Designing a minibinder for an NBR1-Ig-like domain

The surface this binder covers is an exposed strand, its neighboring loops and an adjoining patch of nonpolar side chains. It belongs to an NBR1-Ig-like domain-containing protein from Hydrogenophaga.

Target sequence: MPDHTAILPGERFTKTWALQNAGSVPWNGRSLVWADDELVISLRNAHGQLQPLLDSHLDSLGRNVAVPTTLPGQLEELSVEFAAPLENCSVASIWRLEDAQGRPCFGPRCFLQAVVTVIGG

Starting binder, 82 residues: MELTLKDKNGNEVKFKVVRVEENFFKVSRLKDGKEFSYNIFESDDGKDYLVVMDFYDSADIYKISRENLKELKEALKKVENL

Predicted starting complex, target first:
Amino acid sequence: MPDHTAILPGERFTKTWALQNAGSVPWNGRSLVWADDELVISLRNAHGQLQPLLDSHLDSLGRNVAVPTTLPGQLEELSVEFAAPLENCSVASIWRLEDAQGRPCFGPRCFLQAVVTVIGG
Amino acid sequence: MELTLKDKNGNEVKFKVVRVEENFFKVSRLKDGKEFSYNIFESDDGKDYLVVMDFYDSADIYKISRENLKELKEALKKVENL
């Protein structure tokens, strides 16, 4: 589910997610944590060879956002500030919810995304 | 399926919800077709659930009621049984 918001090269912006506790477990001590090392992007070069694009990520100003105590049914807005790269591209950052022990709260494929298109300038 | 959600002022608004992938739902406002999405994540024991709303072009926030959550969870279970 990519958002293709157009951002200028080098521009800072804020991505906000609305998270609702939809289960029966109170959320205490949770964090939304940067997880771009789980992101794998492969692009073909001019010779048709697949190459991972390891340096293509959306840089964030922080890597951990504390989640306020969130009871069943409650909704919290969490925000992360990003800086767009200096070149025209499409880039992404992925984040995950961790418990107070730093372990993923959900399965290993459950990520939140920020996706932008840098078109400049 | 159809959901009735509440906006930030408490007004009821009707939406069409279509499952696109296992845990991803496209949500369309019936009045004008404006769209956003839910991503729904379930813990292994089924007791913990996260609904993530991503907002295109809108600052509107819609909260899912307990009744709506029950309907969405039942829809998730039907897919797991296939």

All structures and changes in binding described here come from computation, and none has been measured.

The binder's fifth strand pairs with the target strand through backbone hydrogen bonds, from binder Y49, V51 and M53 to target A22, Q20 and A18, respectively. Between them, binder L50 and V52 face the nonpolar patch. Each variant is made from, and compared with, the working design, meaning the best so far. At first that is the starting binder.

1. What happens when the binder takes L50F, F55Y and K73Q together? Computed binding goes down sharply. In the working design, binder L50 nestles against target L19, W27 and F106, binder F55 rests on target A18, and K73, in the binder's helix, has no lasting contact. The variant cannot be placed reliably on the target, so its contacts are unknown. A rigid ring at position 50 may crowd the patch, but this variant cannot separate the three mutations.

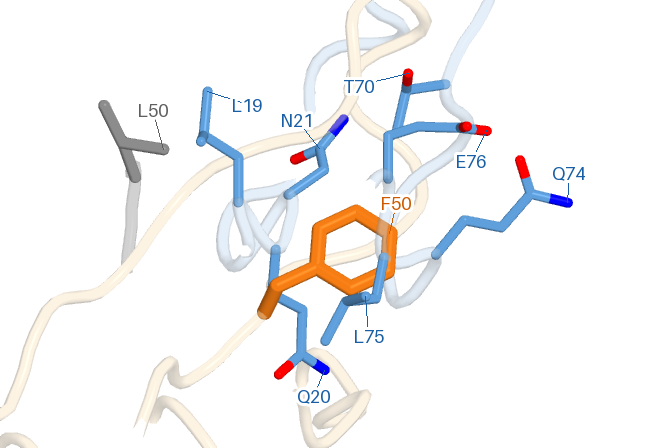
L50F is overlaid on the earlier design's pose, with the old side chain gray, the new one orange and target residues, including L19, Q20 and L75, blue. Throughout, dashed lines are the polar contacts of just the one model drawn; a bond that most other predictions lack is treated as absent in the text.

2. What does K47M do in the binder loop before the pairing strand? It is predicted to be harmless, but brings no gain and is not kept. Both lysine and methionine hydrogen-bond to target S24 through their backbone, which probably explains why losing the positive charge matters so little.

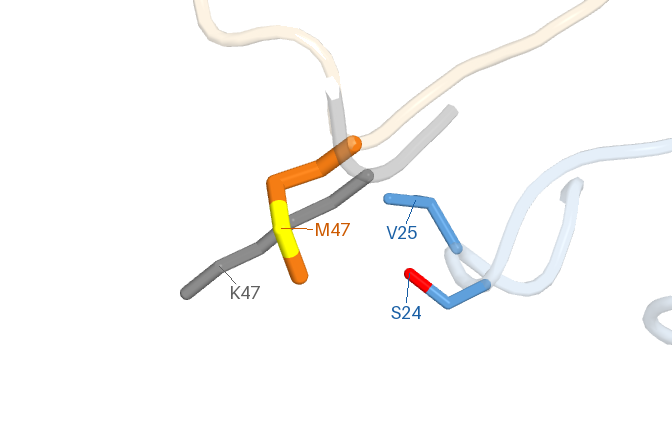
K47M is shown with target S24 and V25.

3. How does F41E, on the binder's fourth strand, fare? Computed binding stays about level, and F41 remains. Glutamate lies against target F106 and C110, as phenylalanine does. Its methylene groups may supply enough nonpolar contact, suggesting that a ring is not required here.

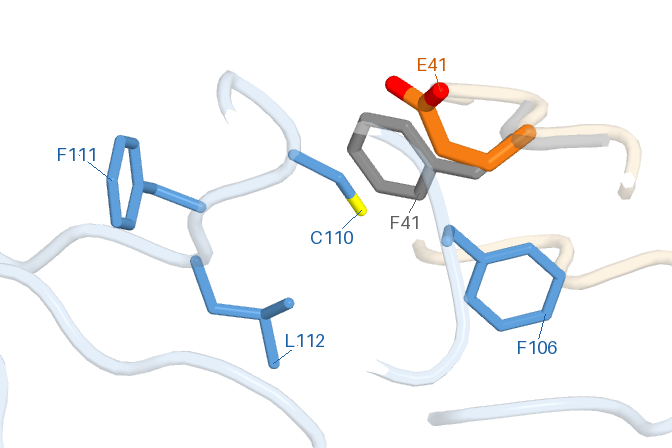
F41E is shown with target F106, C110, F111 and L112.

4. What follows from shortening a binder loop residue with K63A? The predicted effect is negative. Lysine lies along target Q20, whereas alanine hardly reaches it. The long hydrocarbon stem of lysine can act as a packing surface, and its removal is the likely cost.

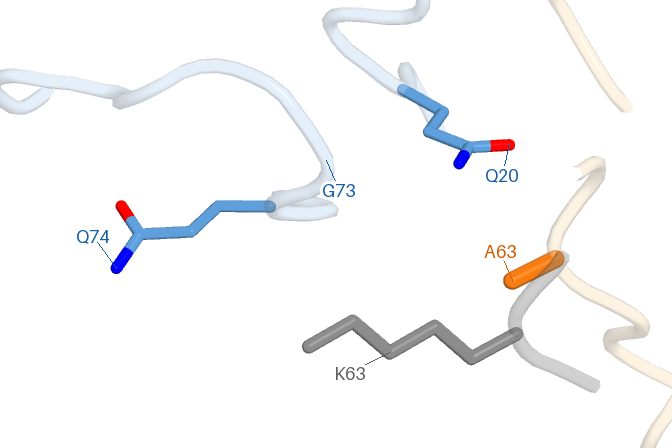
K63A is shown with target Q20, G73 and Q74.

5. Do S43F, M53I and D54E together change the prediction? The set is computed to be roughly neutral and is not carried forward. Binder F43 touches target F106 as serine does. Binder I53 keeps the backbone bond to target A18 but loses target L75. Binder E54 gives up both aspartate's salt bridge to target K15 and its closeness to the like-charged target D3. Other contacts shift both ways: binder S58 gains a hydrogen bond to target E77, for example, while binder D48 leaves target V25. Gains and losses may cancel.

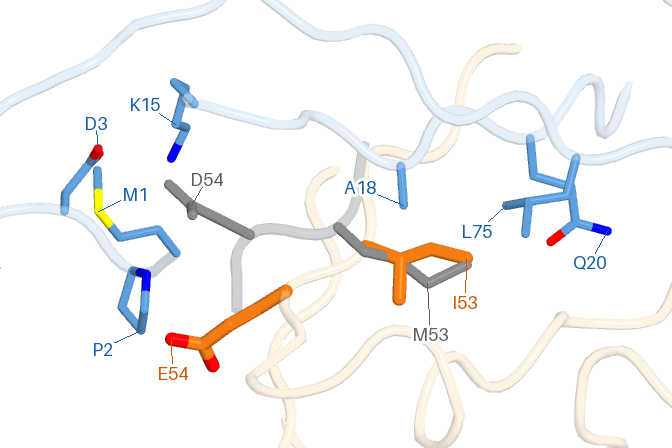
M53I and D54E are shown with target residues including D3, K15, A18 and L75.

6. What if K47D reverses the charge at binder position 47? Computed binding is essentially unchanged, so lysine stays. The backbone bonds to target S24 persist, again suggesting that the side chain is secondary. A salt bridge appears between binder E22 and target R109, without evident benefit.

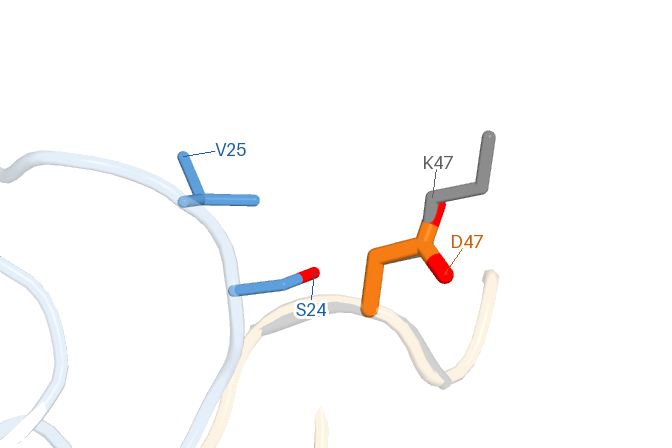
K47D is shown with target S24 and V25.

7. How does the binder respond to K47F, D48W and Y49W? The combination is computed to be strongly unfavorable, and no dependable bound arrangement emerges. In the working design, binder D48 forms a salt bridge with target R30, hydrogen-bonds to target W27 and touches target V25 and F106, while its neighbors bond to the backbone of target S24 and A22. Tryptophan cannot replace the carboxylate's polar interactions. That loss is a plausible cause, as is the bulk of three adjacent aromatic residues.

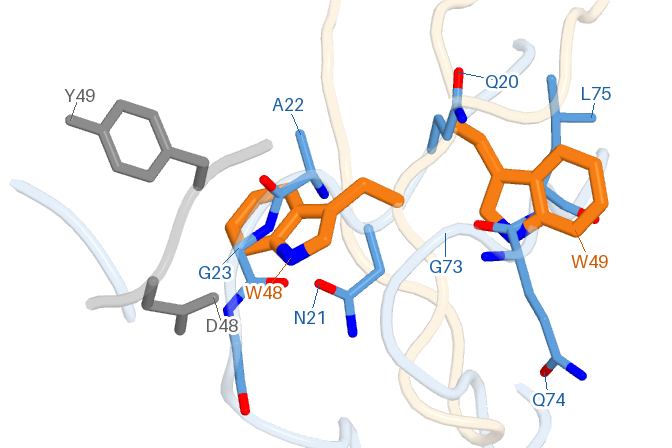
D48W and Y49W are overlaid on the earlier design's pose, with target residues including A22, G23 and S24.

8. What comes of F41L? The predicted effect is negligible, and the mutation is set aside. Leucine retains the contacts with target F106 and C110, although binder S43 loses touch with that same F106. Aromatic, acidic and aliphatic residues all fare similarly at position 41, so it appears permissive.

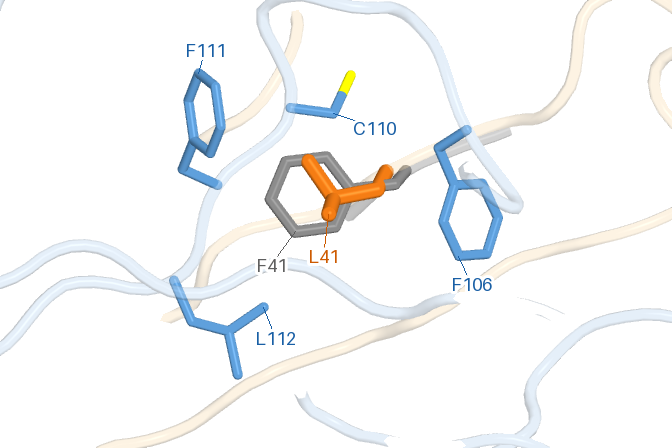
F41L is shown with target F106, C110, F111 and L112.

9. Where do F41V, L50M and I61M lead? They are predicted to be very harmful. Binder V41 still meets target F106 and C110. Binder M50 adds target L97 to leucine's partners, and binder M61 adds target A18 to L75 and E77. Elsewhere, binder E21 gains a salt bridge to target R44, while binder V52 loses target W17. Disturbed packing along the strand is possible, but these contacts do not readily explain so large a drop.

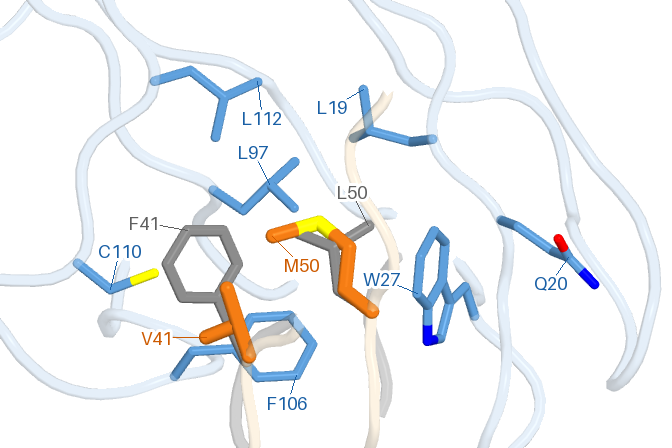
L50M and F41V are shown with target residues including L19, W27, L97 and F106.

10. What does L50Y do on its own? Computed binding goes down steeply. Tyrosine keeps leucine's contacts with target L19, W27 and F106, reaches target L97 and L112, and hydrogen-bonds to the backbone of target C110. More contact need not mean a better fit: the larger ring may strain the strand pairing, and the new bond may not repay the cost of burying a hydroxyl.

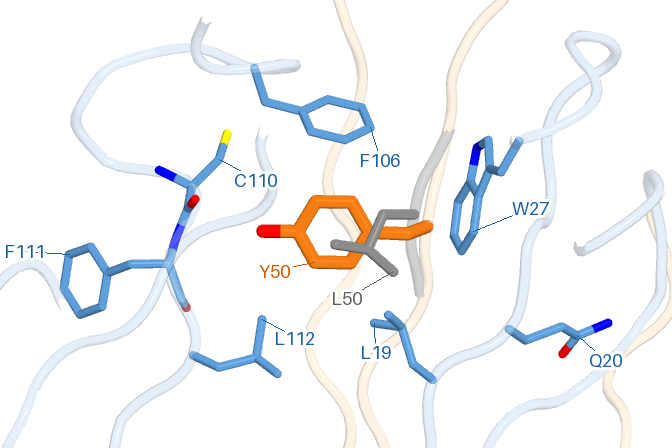
L50Y is shown with target residues including L19, W27, F106 and C110.

11. What is the result of combining K47V, L50R and V52L? The predicted effect is strongly negative. The working design has binder K47 bonded to target S24, binder L50 in the nonpolar patch and binder V52 against target W17 and L112; the variant's placement is too uncertain to read. Since position 47 tolerates other mutations, a charged arginine in the patch is the leading suspect, though V52L may contribute.

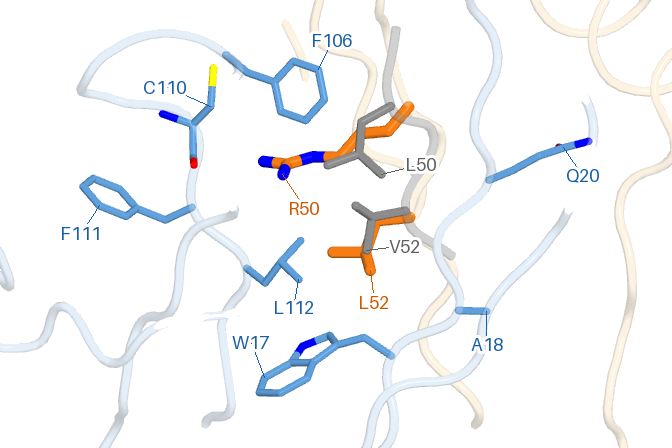
L50R and V52L are shown with target residues including W17, F106 and L112.

12. How does F55Y fare alone? It is computed to be favorable, and this variant becomes the working design. From the binder loop after the pairing strand, phenylalanine contacts only target A18. Tyrosine lies against target T16, W17, A18 and E77, and hydrogen-bonds to E77. Its hydroxyl probably anchors the ring across the strand. The same mutation is present in variant 1, whose drop now seems more likely to stem from L50F.

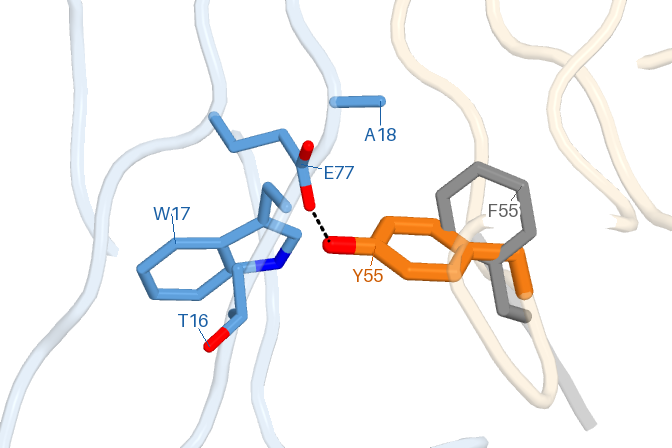
F55Y is shown with target T16, W17, A18 and E77.

13. Does E21V, on the binder's second strand, make a difference? Computed binding holds about steady, and E21 is retained. Glutamate only grazes target R44, G48, Q49 and L50, while valine settles against target G48. Binder M53 also picks up contact with target A18 and L75. Position 21 lies outside the main interface, which may be why these changes count for little.

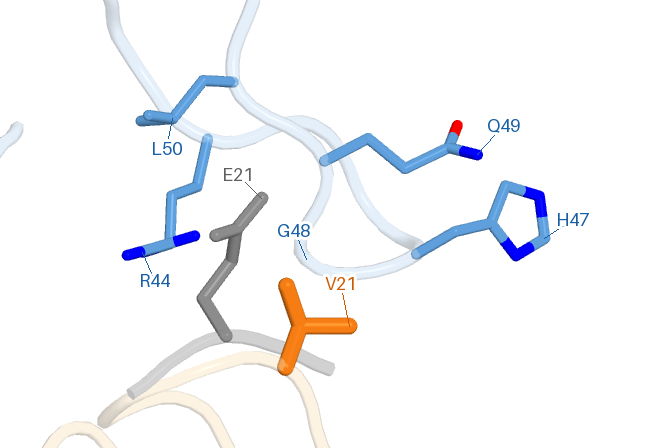
E21V is shown with target R44, H47, G48, Q49 and L50.

14. What do N23R, F24L and K47G do together? They are predicted to be harmful. Binder N23 skims target R44 and binder F24 rests on target R44 and G48, but neither replacement holds a contact. Binder G47 preserves the backbone bonds to target S24. The cost could come from the lost aromatic contact or from glycine loosening the loop.

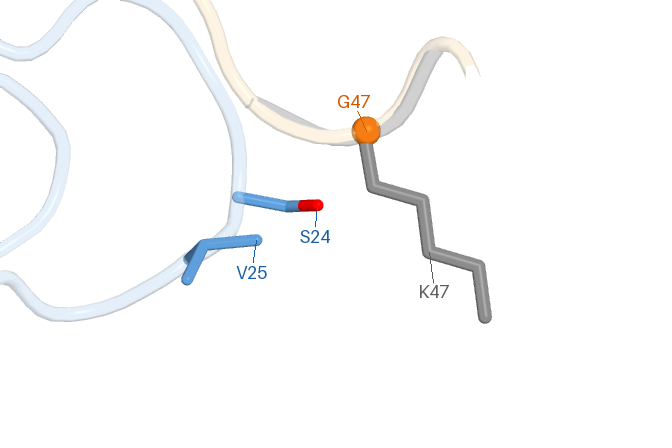
K47G is shown with target S24 and V25.

15. What happens with V51P, in the middle of the pairing strand? The mutation is computed to be unfavorable. Proline keeps a backbone bond to target Q20 and adds contact with target Q20 and A22, while binder V52 gains target L19. However, proline has no amide hydrogen to donate and restricts the backbone, so poorer strand pairing may outweigh the added contact.

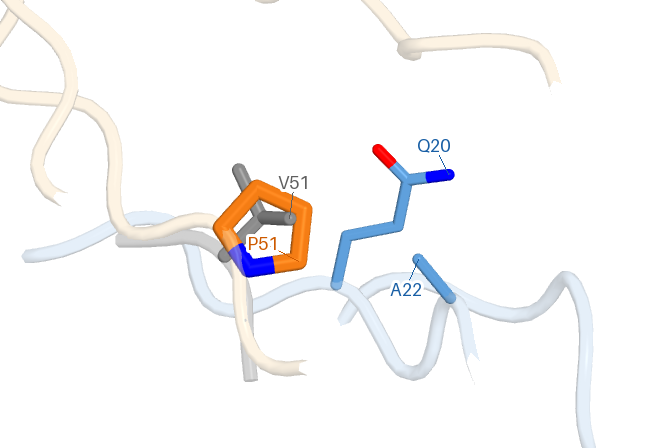
V51P is shown with target Q20 and A22.

16. What is the effect of D54E, I64V and E67K? Computed binding goes up, and all three enter the working design. Binder E54 keeps aspartate's salt bridge to target K15, contact with target P2 and hydrogen bond to the backbone of target D3. It now also rests against D3, although their like charges remain close. Binder V64 retains the backbone bond to target Q20, and position 67 has no lasting contact before or after. Binder Y56 gains a hydrogen bond to target T5. The longer glutamate may seat this loop better, but no mutation is isolated, and E54 makes no stable contact in variant 5, where its neighbors differ.

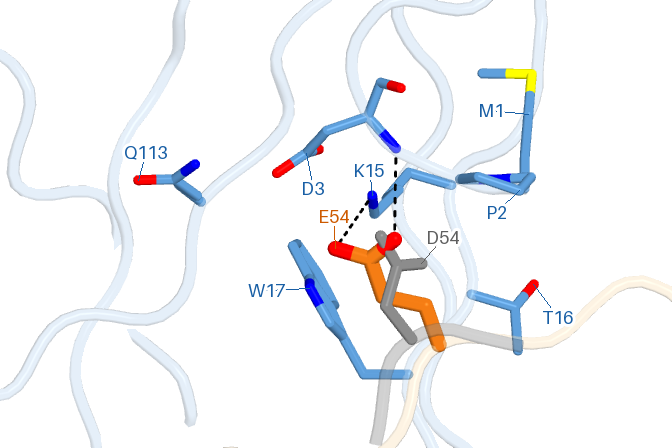
D54E is shown with target residues including P2, D3 and K15.

The best design overall is variant 16, which carries D54E, F55Y, I64V and E67K. Its interface is modelled with confidence, and it is predicted to bind better than the starting binder.

Final sequence: MELTLKDKNGNEVKFKVVRVEENFFKVSRLKDGKEFSYNIFESDDGKDYLVVMEYYDSADIYKVSRKNLKELKEALKKVENL

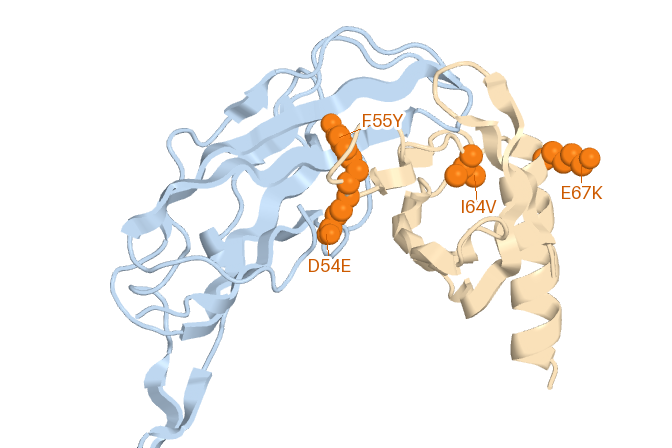
The whole final complex is shown with the target pale blue, the binder pale orange and the side chains that differ from the start as orange spheres.

The predictions favor a binder that pairs its residues 49 to 53 with target A18 to A22, with no proline at position 51. Leucine is the preferred residue among those tried at binder position 50, facing target L19, W27 and F106, with binder V52 beside it on target W17 and L112. Tyrosine at 50 is strongly disfavored, and phenylalanine, methionine and arginine each appear there only in combinations with far lower computed binding.

Around that strand, the predictions favor tyrosine at binder position 55, where its hydroxyl can reach target E77, and the long side chain of binder K63 over alanine against target Q20. The best design also keeps acidic residues at binder positions 48 and 54, opposite target R30 and K15, though neither is tested alone. Binder positions 21, 41 and 47 tolerate the single mutations tried. The modelled interface is best served by preserving the strand pairing, avoiding extra bulk or charge at position 50, and placing polar groups in the flanking loops where the target offers a partner.